# Nanobody substitutions against a B12-binding domain-containing protein from Pseudonocardiaceae

Target: AGPAPDGPTGRHGGRGLRLPDAAPRVRGLGRAALALDPVALDAVLADSIAAVGVAATWDEVARPVLVAIAERWERTATGVETEHLLSECLLRAFHRVVDATTVTRPARPVLLAAVPDEVHTLPLAALAAVLAERGIGARPLASLPEASLRAAVDRTGPAAVFLWAHAPGPHLVGLFADLPRPRPGCRWIVGGPGWAGQDLPADVRRCGSLDDAADQVERAGTG

Starting nanobody, numbered sequentially: QVQLVESGGGLVQAGGSLRLSCAASGSTSVILYMGWYRQAPGKERELVAAIQIRSGATYYADSVKGRFTISRDNAKNTVYLQMNSLKPEDTAVYYCAAALNYESEPYWGQGTQVTVSS

A model of the two together, with the target as the first chain:
Amino acid sequence: AGPAPDGPTGRHGGRGLRLPDAAPRVRGLGRAALALDPVALDAVLADSIAAVGVAATWDEVARPVLVAIAERWERTATGVETEHLLSECLLRAFHRVVDATTVTRPARPVLLAAVPDEVHTLPLAALAAVLAERGIGARPLASLPEASLRAAVDRTGPAAVFLWAHAPGPHLVGLFADLPRPRPGCRWIVGGPGWAGQDLPADVRRCGSLDDAADQVERAGTG
Amino acid sequence: QVQLVESGGGLVQAGGSLRLSCAASGSTSVILYMGWYRQAPGKERELVAAIQIRSGATYYADSVKGRFTISRDNAKNTVYLQMNSLKPEDTAVYYCAAALNYESEPYWGQGTQVTVSS
């Protein structure tokens, strides 16, 4: 990591983000976020994605800044607007990757969804962008009620379905007992901490990172 | 980035009570939920109870609903599991877990044994 000096990144009343020993790109994104500067945010994100790709940008640049913003919010009761703007810029950056990339349209689609009541769909956009970098087209469907997920699977016969969940809840219990098993088989992949301790069929794959999720999708023969 | 330390396990007769505690340290301000999981010998780890930090919303497995209560002391970054009317089938290692915002895996404690004798 670069040896840039550690200093305050805030420009609003002297309360900055806590990013000790952060690389220059991380600190630059943090400064742009606190300044509420979407042009600077877009530029830092685009540069990072070009240099190290979507997965590394998400894991090493965006998430540390999002965490720092959340910690500042808890400390100061301010800054939800900072998180919202950064999230919008991240979504835009990921969509730009998908739009700029020529992807193979497989005969059987890849569906990306979040479980019911999941409001944070940024991981789905990030995964779609990682898949696009690998030449794989995906269909992000946001959060879906169980019946809607079943209908999408029945209608499209997908090669893979990725399901994101942050938190456990009653709607995860028995979910796979009611979901279709199309022929040829569909690779079911789950991500997010909400799936911990859930009784999952042996053919459902757990993943711990964007790259792991993308690897599992690729193994479904869509790539 | 988060360490979790469980305490409060032990041996108790059926019908008795225990209170488990889990103290969190590190990046605790970004925890989305904390929960208790258990694993009996030869079985998979299963969710017992969880609490969403900001909303206070709770979730309980059907097997413990009405008998166990999860709660949190935000000032101490500690969650508790009050276990009442214990049954021999509650015997397991109980693990505390925390899920942080923007992380795809929870952090786990090392576990505390609960043994319920008949």

All structures here are computer models, and every effect on binding is predicted from them rather than measured.

## Round 1: glutamine 52 to phenylalanine, tyrosine 59 to isoleucine

How do two hydrophobic substitutions fare in CDR2? Binder Gln52 grazes target Ala167, and Tyr59 rests on target Gly169 and Pro170.

Result: The pair scores far below the starting design, which remains the incumbent. The model cannot place the binder reliably, so no contacts explain the drop.

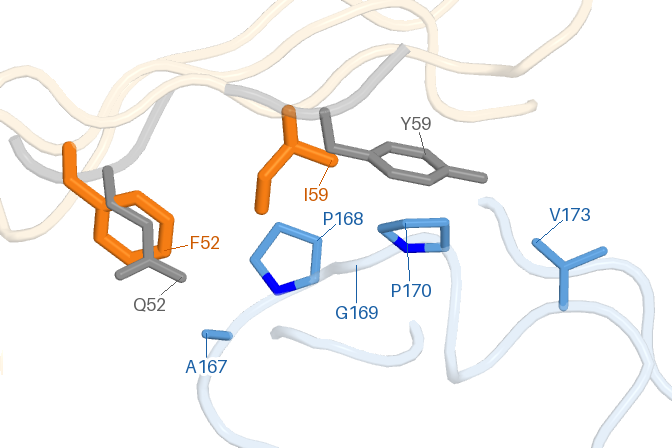
Substitutions 52 and 59 near target Ala167 to Pro170, with old side chains gray, new ones orange and target residues blue. In every panel, a dashed line is a polar contact in that particular model; the discussion ignores those that don't recur across predictions.

## Round 2: tyrosine 33 to phenylalanine, tyrosine 102 to histidine, glutamate 103 to lysine

What follows from changing three polar contacts? Binder Tyr33 (CDR1) touches target Ala167 and Pro168 and hydrogen-bonds to the Pro193 backbone. In CDR3, Tyr102 meets target Arg63, Leu66 and Glu83, while Glu103 forms a salt bridge with Arg63.

Result: The set is predicted to be strongly deleterious, with no dependable pose. Lysine may repel Arg63, but its effect is not isolated.

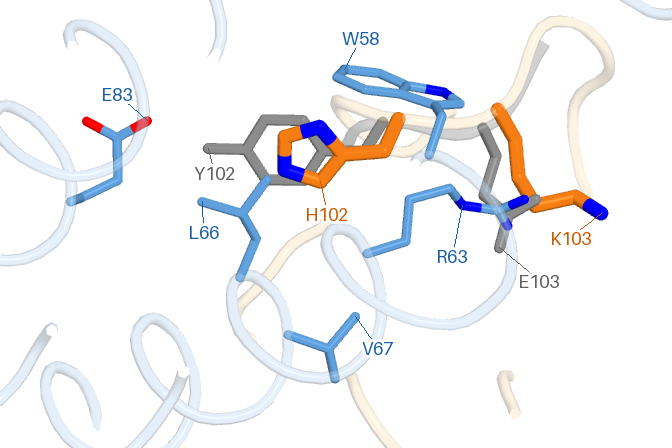
Substitutions 102 and 103 near target Arg63, Leu66 and Glu83.

## Round 3: valine 30 to phenylalanine, leucine 32 to isoleucine, tyrosine 102 to leucine

Can these side chains be reshaped together? In CDR1, Val30 lies against target Val67 and Ala70, and Leu32 against His166. Binder Tyr102 hydrogen-bonds to target Arg63 and Glu83.

Result: This variant comes out far behind in the prediction, and its placement is too uncertain to interpret.

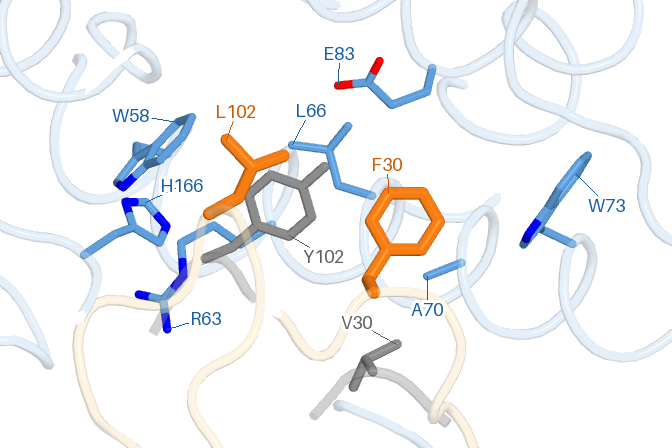
Substitutions 30 and 102 near target Leu66, Ala70 and Glu83.

## Round 4: tyrosine 102 to leucine

What does this substitution do alone? Binder Tyr102 leans on target Arg63 and Leu66 and reaches Glu83 with a hydrogen bond.

Result: Leucine is predicted to diminish binding sharply, again without a trustworthy pose. The site probably needs tyrosine's ring, its hydroxyl or both.

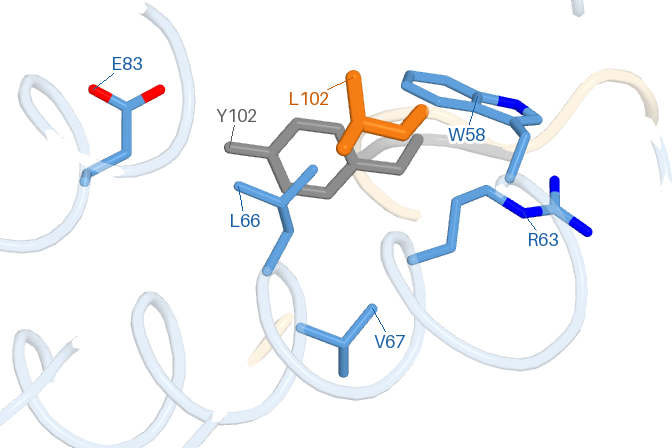
Tyrosine 102 to leucine near target Arg63, Leu66 and Glu83.

## Round 5: valine 30 to leucine, asparagine 101 to leucine

What do two leucines change? Binder Val30 touches target Val67 and Ala70, while Asn101 (CDR3) only brushes Val67 and His166.

Result: The pair is predicted to boost binding greatly and becomes the incumbent. Leu30 keeps valine's partners, and Leu101 settles against target His120. Binder Tyr33 and Ala50 gain target His166 and Pro168, respectively, while Ser104 shifts its packing from Trp164 to Gly208. Covering the His120 ring plausibly helps, though the credit cannot be divided.

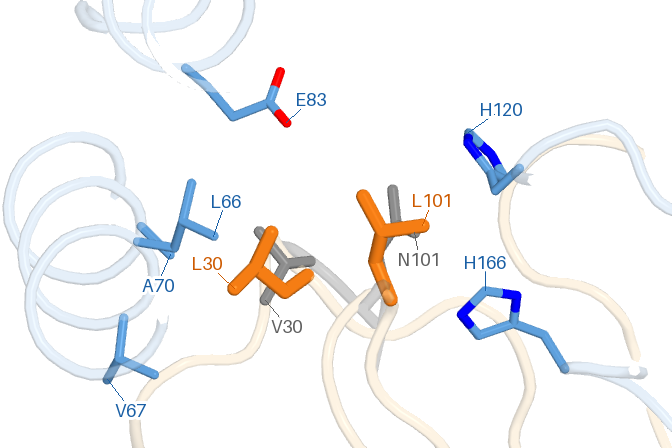
Substitutions 30 and 101 near target Val67, Ala70 and His120, with the old binder overlaid on the new pose.

## Round 6: leucine 32 to proline

How does proline suit CDR1 here? The incumbent's Leu32 spans target His120 and His166.

Result: The substitution is predicted to be deleterious. Pro32 reaches only His166, and binder Pro106 loses target Ala196, although Leu100 gains a backbone hydrogen bond to His166. Proline may be too short or too rigid.

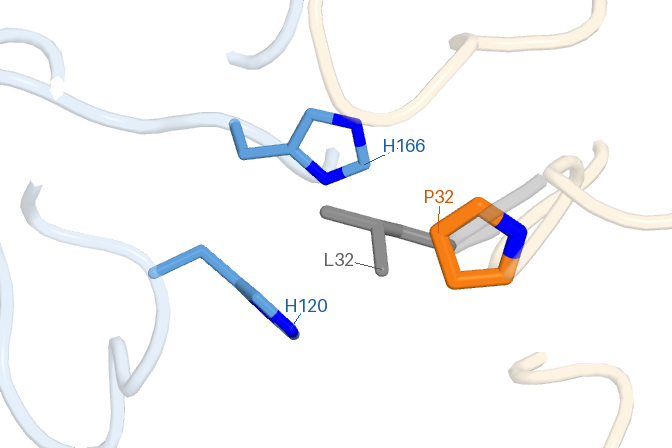
Leucine 32 to proline beside target His120 and His166.

## Round 7: serine 27 to glutamate

What happens with a negative charge in CDR1? Binder Ser27 hydrogen-bonds to target Glu71.

Result: The variant scores far below the incumbent. Glu27 loses that bond and merely skims target Val67, and binder Ala50 leaves Pro168. Repulsion from target Glu71 and Glu74 is a likely cause.

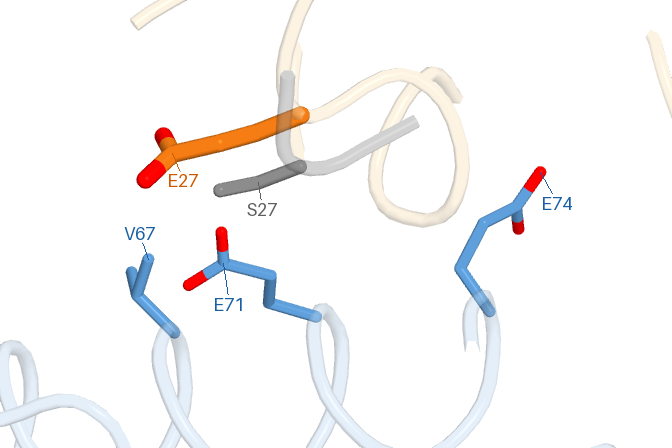
Serine 27 to glutamate near target Val67, Glu71 and Glu74.

## Round 8: leucine 30 to isoleucine

Does branching matter here? Binder Leu30 sits on the target helix at Val67 and Ala70.

Result: The swap is predicted to be neutral, and leucine stays. Ile30 keeps both contacts and adds target Glu71, suggesting that this surface accepts either shape.

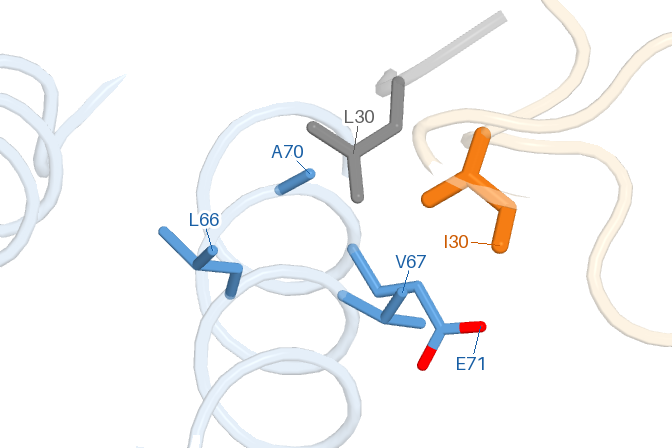
Leucine 30 to isoleucine beside target Val67, Ala70 and Glu71.

## Round 9: glycine 26 to glutamine, leucine 30 to lysine

How do longer polar side chains fare in CDR1? Binder Gly26 has no lasting contact, and Leu30 covers target Val67 and Ala70.

Result: The pair comes out behind in the prediction. Gln26 finds no partner, Lys30 retains only Val67, and binder Ser27 loses its bond to Glu71. A charge may suit this nonpolar patch poorly, or the loop may miss glycine's flexibility.

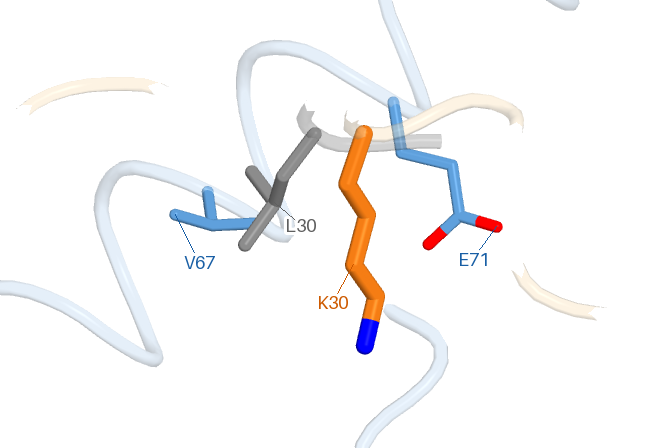
Leucine 30 to lysine near target Val67 and Glu71, with the old binder overlaid on the new pose.

## Round 10: serine 27 to asparagine, threonine 28 to serine, leucine 100 to isoleucine

What do three conservative substitutions add up to? Binder Ser27 and Thr28 hydrogen-bond to target Glu71 and Glu74, respectively, while Leu100 (CDR3) grazes His166.

Result: Together they are predicted to diminish binding. Both hydrogen bonds disappear, and Ile100 still only skims His166. Losing both links to the acidic helix may account for the decline.

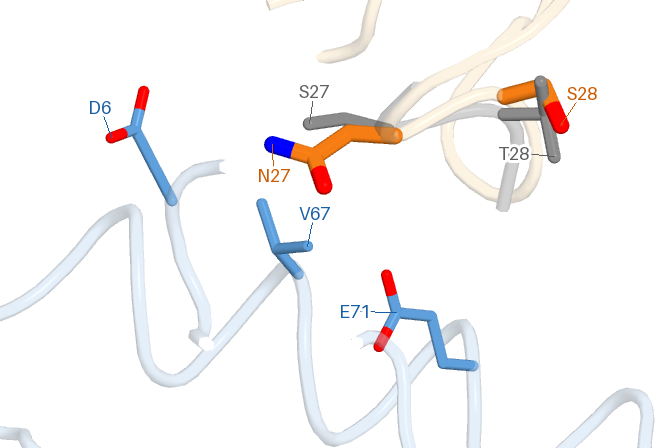
Substitutions 27 and 28 near target Val67 and Glu71, with the old binder overlaid on the new pose.

## Round 11: leucine 100 to valine, glutamate 103 to arginine

What does a trimmed side chain plus a charge reversal do? Binder Leu100 lightly touches target His166, and Glu103 pairs with Arg63.

Result: The combination is predicted to be strongly deleterious. Val100 remains marginal, and binder Leu101 gains His166. Arg103 loses the salt bridge and only brushes target Arg63, Trp164 and Pro193. Like charges probably conflict, as they may in round 2.

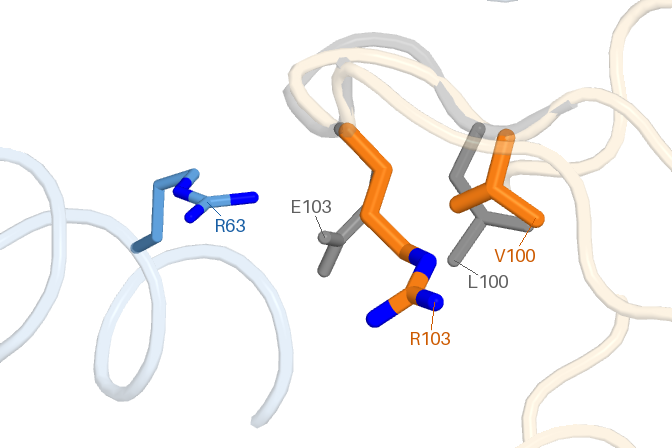
Substitutions 100 and 103 with target Arg63.

## Round 12: serine 27 to glycine

What if this side chain is removed? Binder Ser27 hydrogen-bonds to target Glu71.

Result: The variant scores about level with the incumbent, so serine stays. Gly27 bonds through its backbone to target Glu74 instead. The serine bond seems replaceable, which points to charge or bulk as the problem in round 7.

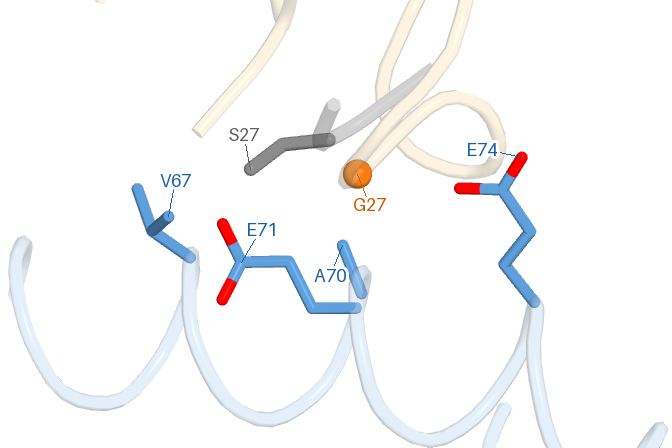
Serine 27 to glycine near target Glu71 and Glu74.

## Round 13: serine 104 to phenylalanine

How does a large ring suit this CDR3 position? Binder Ser104 rests only on target Gly208.

Result: Phenylalanine is predicted to be beneficial and joins the incumbent. It contacts target Phe162, Trp164, Gly191 and Cys207 through Leu210. The ring apparently fills a largely hydrophobic pocket that serine leaves open.

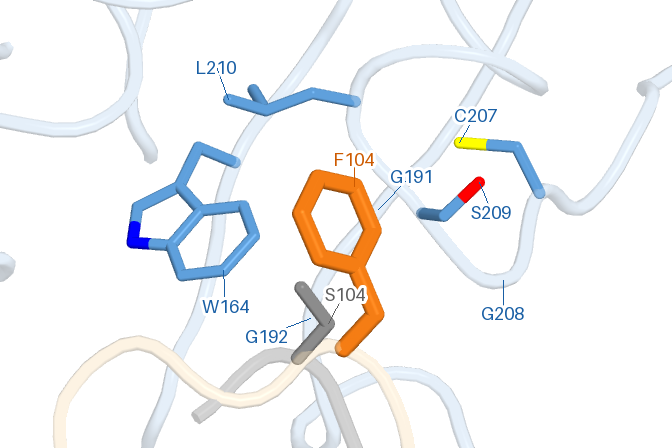
Serine 104 to phenylalanine among target Trp164, Gly191 and Cys207 to Leu210.

## Round 14: threonine 28 to valine, alanine 50 to serine, tyrosine 59 to arginine

What comes of redistributing polarity across CDR1 and CDR2? Binder Thr28 now only grazes target Glu74, Ala50 touches Pro168, and Tyr59 lies on Gly169 and Pro170.

Result: The trio comes out ahead in the prediction and is carried forward. Arg59 hydrogen-bonds to the backbone of target Pro168 and Gly169, and Ser50 keeps Pro168. Val28 has no stable partner, and binder Leu30 loses Ala70. Arginine's donors suit exposed loop carbonyls and may drive the gain, though no variant separates the three.

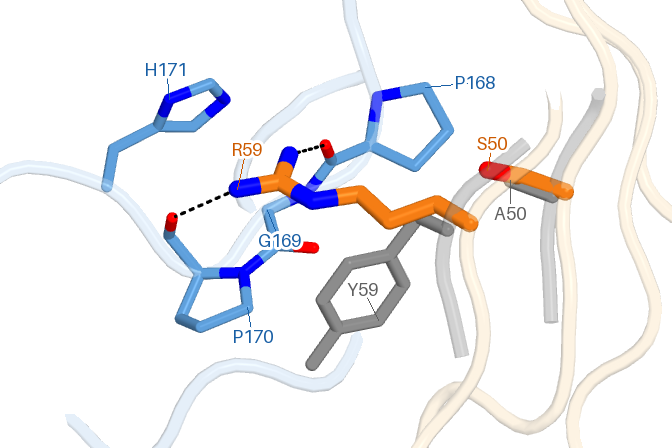
Substitutions 50 and 59 beside target Pro168 to His171.

## Round 15: leucine 30 to proline, arginine 59 to methionine, proline 106 to leucine

How do three nonpolar replacements compare? Binder Leu30 touches target Val67, Arg59 bonds to the Pro168 and Gly169 backbone, and Pro106 (CDR3) meets Pro193 and Ala196.

Result: The set scores below the incumbent. Pro30 adds target Ala70, Glu71 and Glu74, Leu106 keeps proline's partners, and Met59 replaces hydrogen bonds with packing. Elsewhere, binder Tyr33, Gln52 and Tyr102 gain contacts while Ser29 and Ser50 lose some. The missing arginine bonds may outweigh the additions.

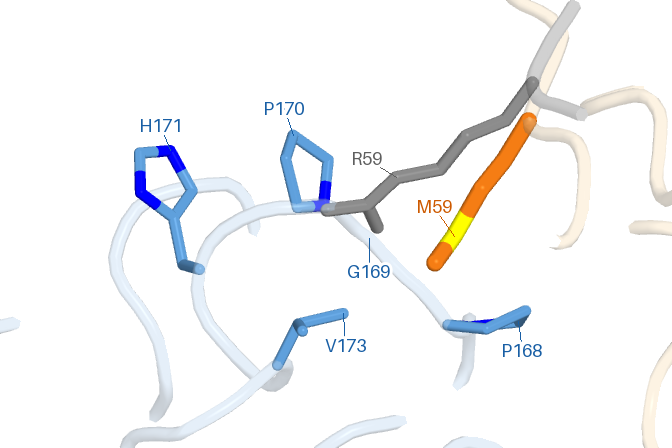
Arginine 59 to methionine beside target Pro168 to His171.

## Round 16: serine 50 to methionine, glutamate 105 to methionine

What do two methionines offer? Binder Ser50 touches target Pro168, and Glu105 (CDR3) touches Gly208.

Result: The pair is predicted to be deleterious. Both methionines keep the same partners, so the contacts leave the decline unexplained.

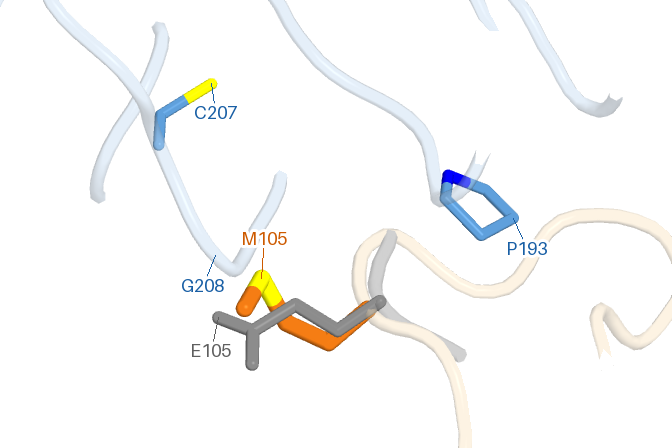
Glutamate 105 to methionine near target Pro193, Cys207 and Gly208.

## The final design

The round 14 design is the best overall, scoring far above the start with a confidently modelled interface. It carries Val28, Leu30, Ser50, Arg59, Leu101 and Phe104.

Final sequence: QVQLVESGGGLVQAGGSLRLSCAASGSVSLILYMGWYRQAPGKERELVASIQIRSGATRYADSVKGRFTISRDNAKNTVYLQMNSLKPEDTAVYYCAAALLYEFEPYWGQGTQVTVSS

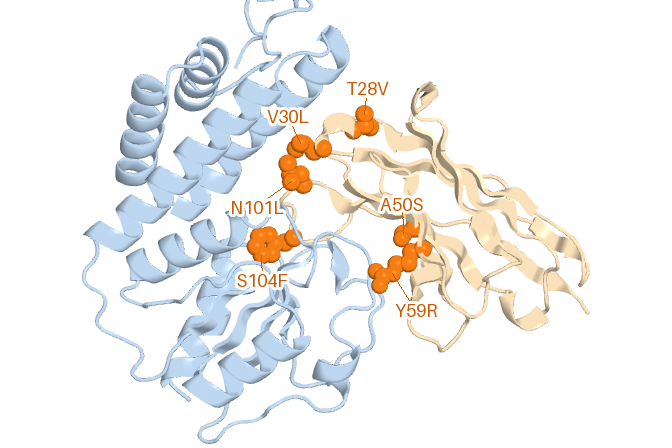
The final complex, with the target pale blue, the binder pale orange and substituted side chains as orange spheres.

## What the target wants

The predictions favor an aromatic-rich CDR3. Binder Phe104 fills the pocket by target Phe162, Trp164 and Leu210. Tyr102 finally nestles among target Trp58, Leu66, His120, Leu122, Pro123 and His166. Between them, acidic Glu103 pairs with target Arg63, while nonpolar Leu101 covers His120.

Around this core, they favor leucine or isoleucine at binder position 30 against target Val67, Leu32 against His166, and serine or glycine at 27. Binder Tyr33 and Arg59 hold the target's His166 to Gly169 loop through packing and hydrogen bonds, respectively. Binder Pro106 and framework Tyr37 and Trp108 cover the area around target Ala196.

The clearest things to avoid are glutamate at binder position 27, proline at 32 and leucine at 102. Positive charge at 103, lysine at 30 and nonpolar residues at 59 also look unfavorable, although each appears only alongside other substitutions.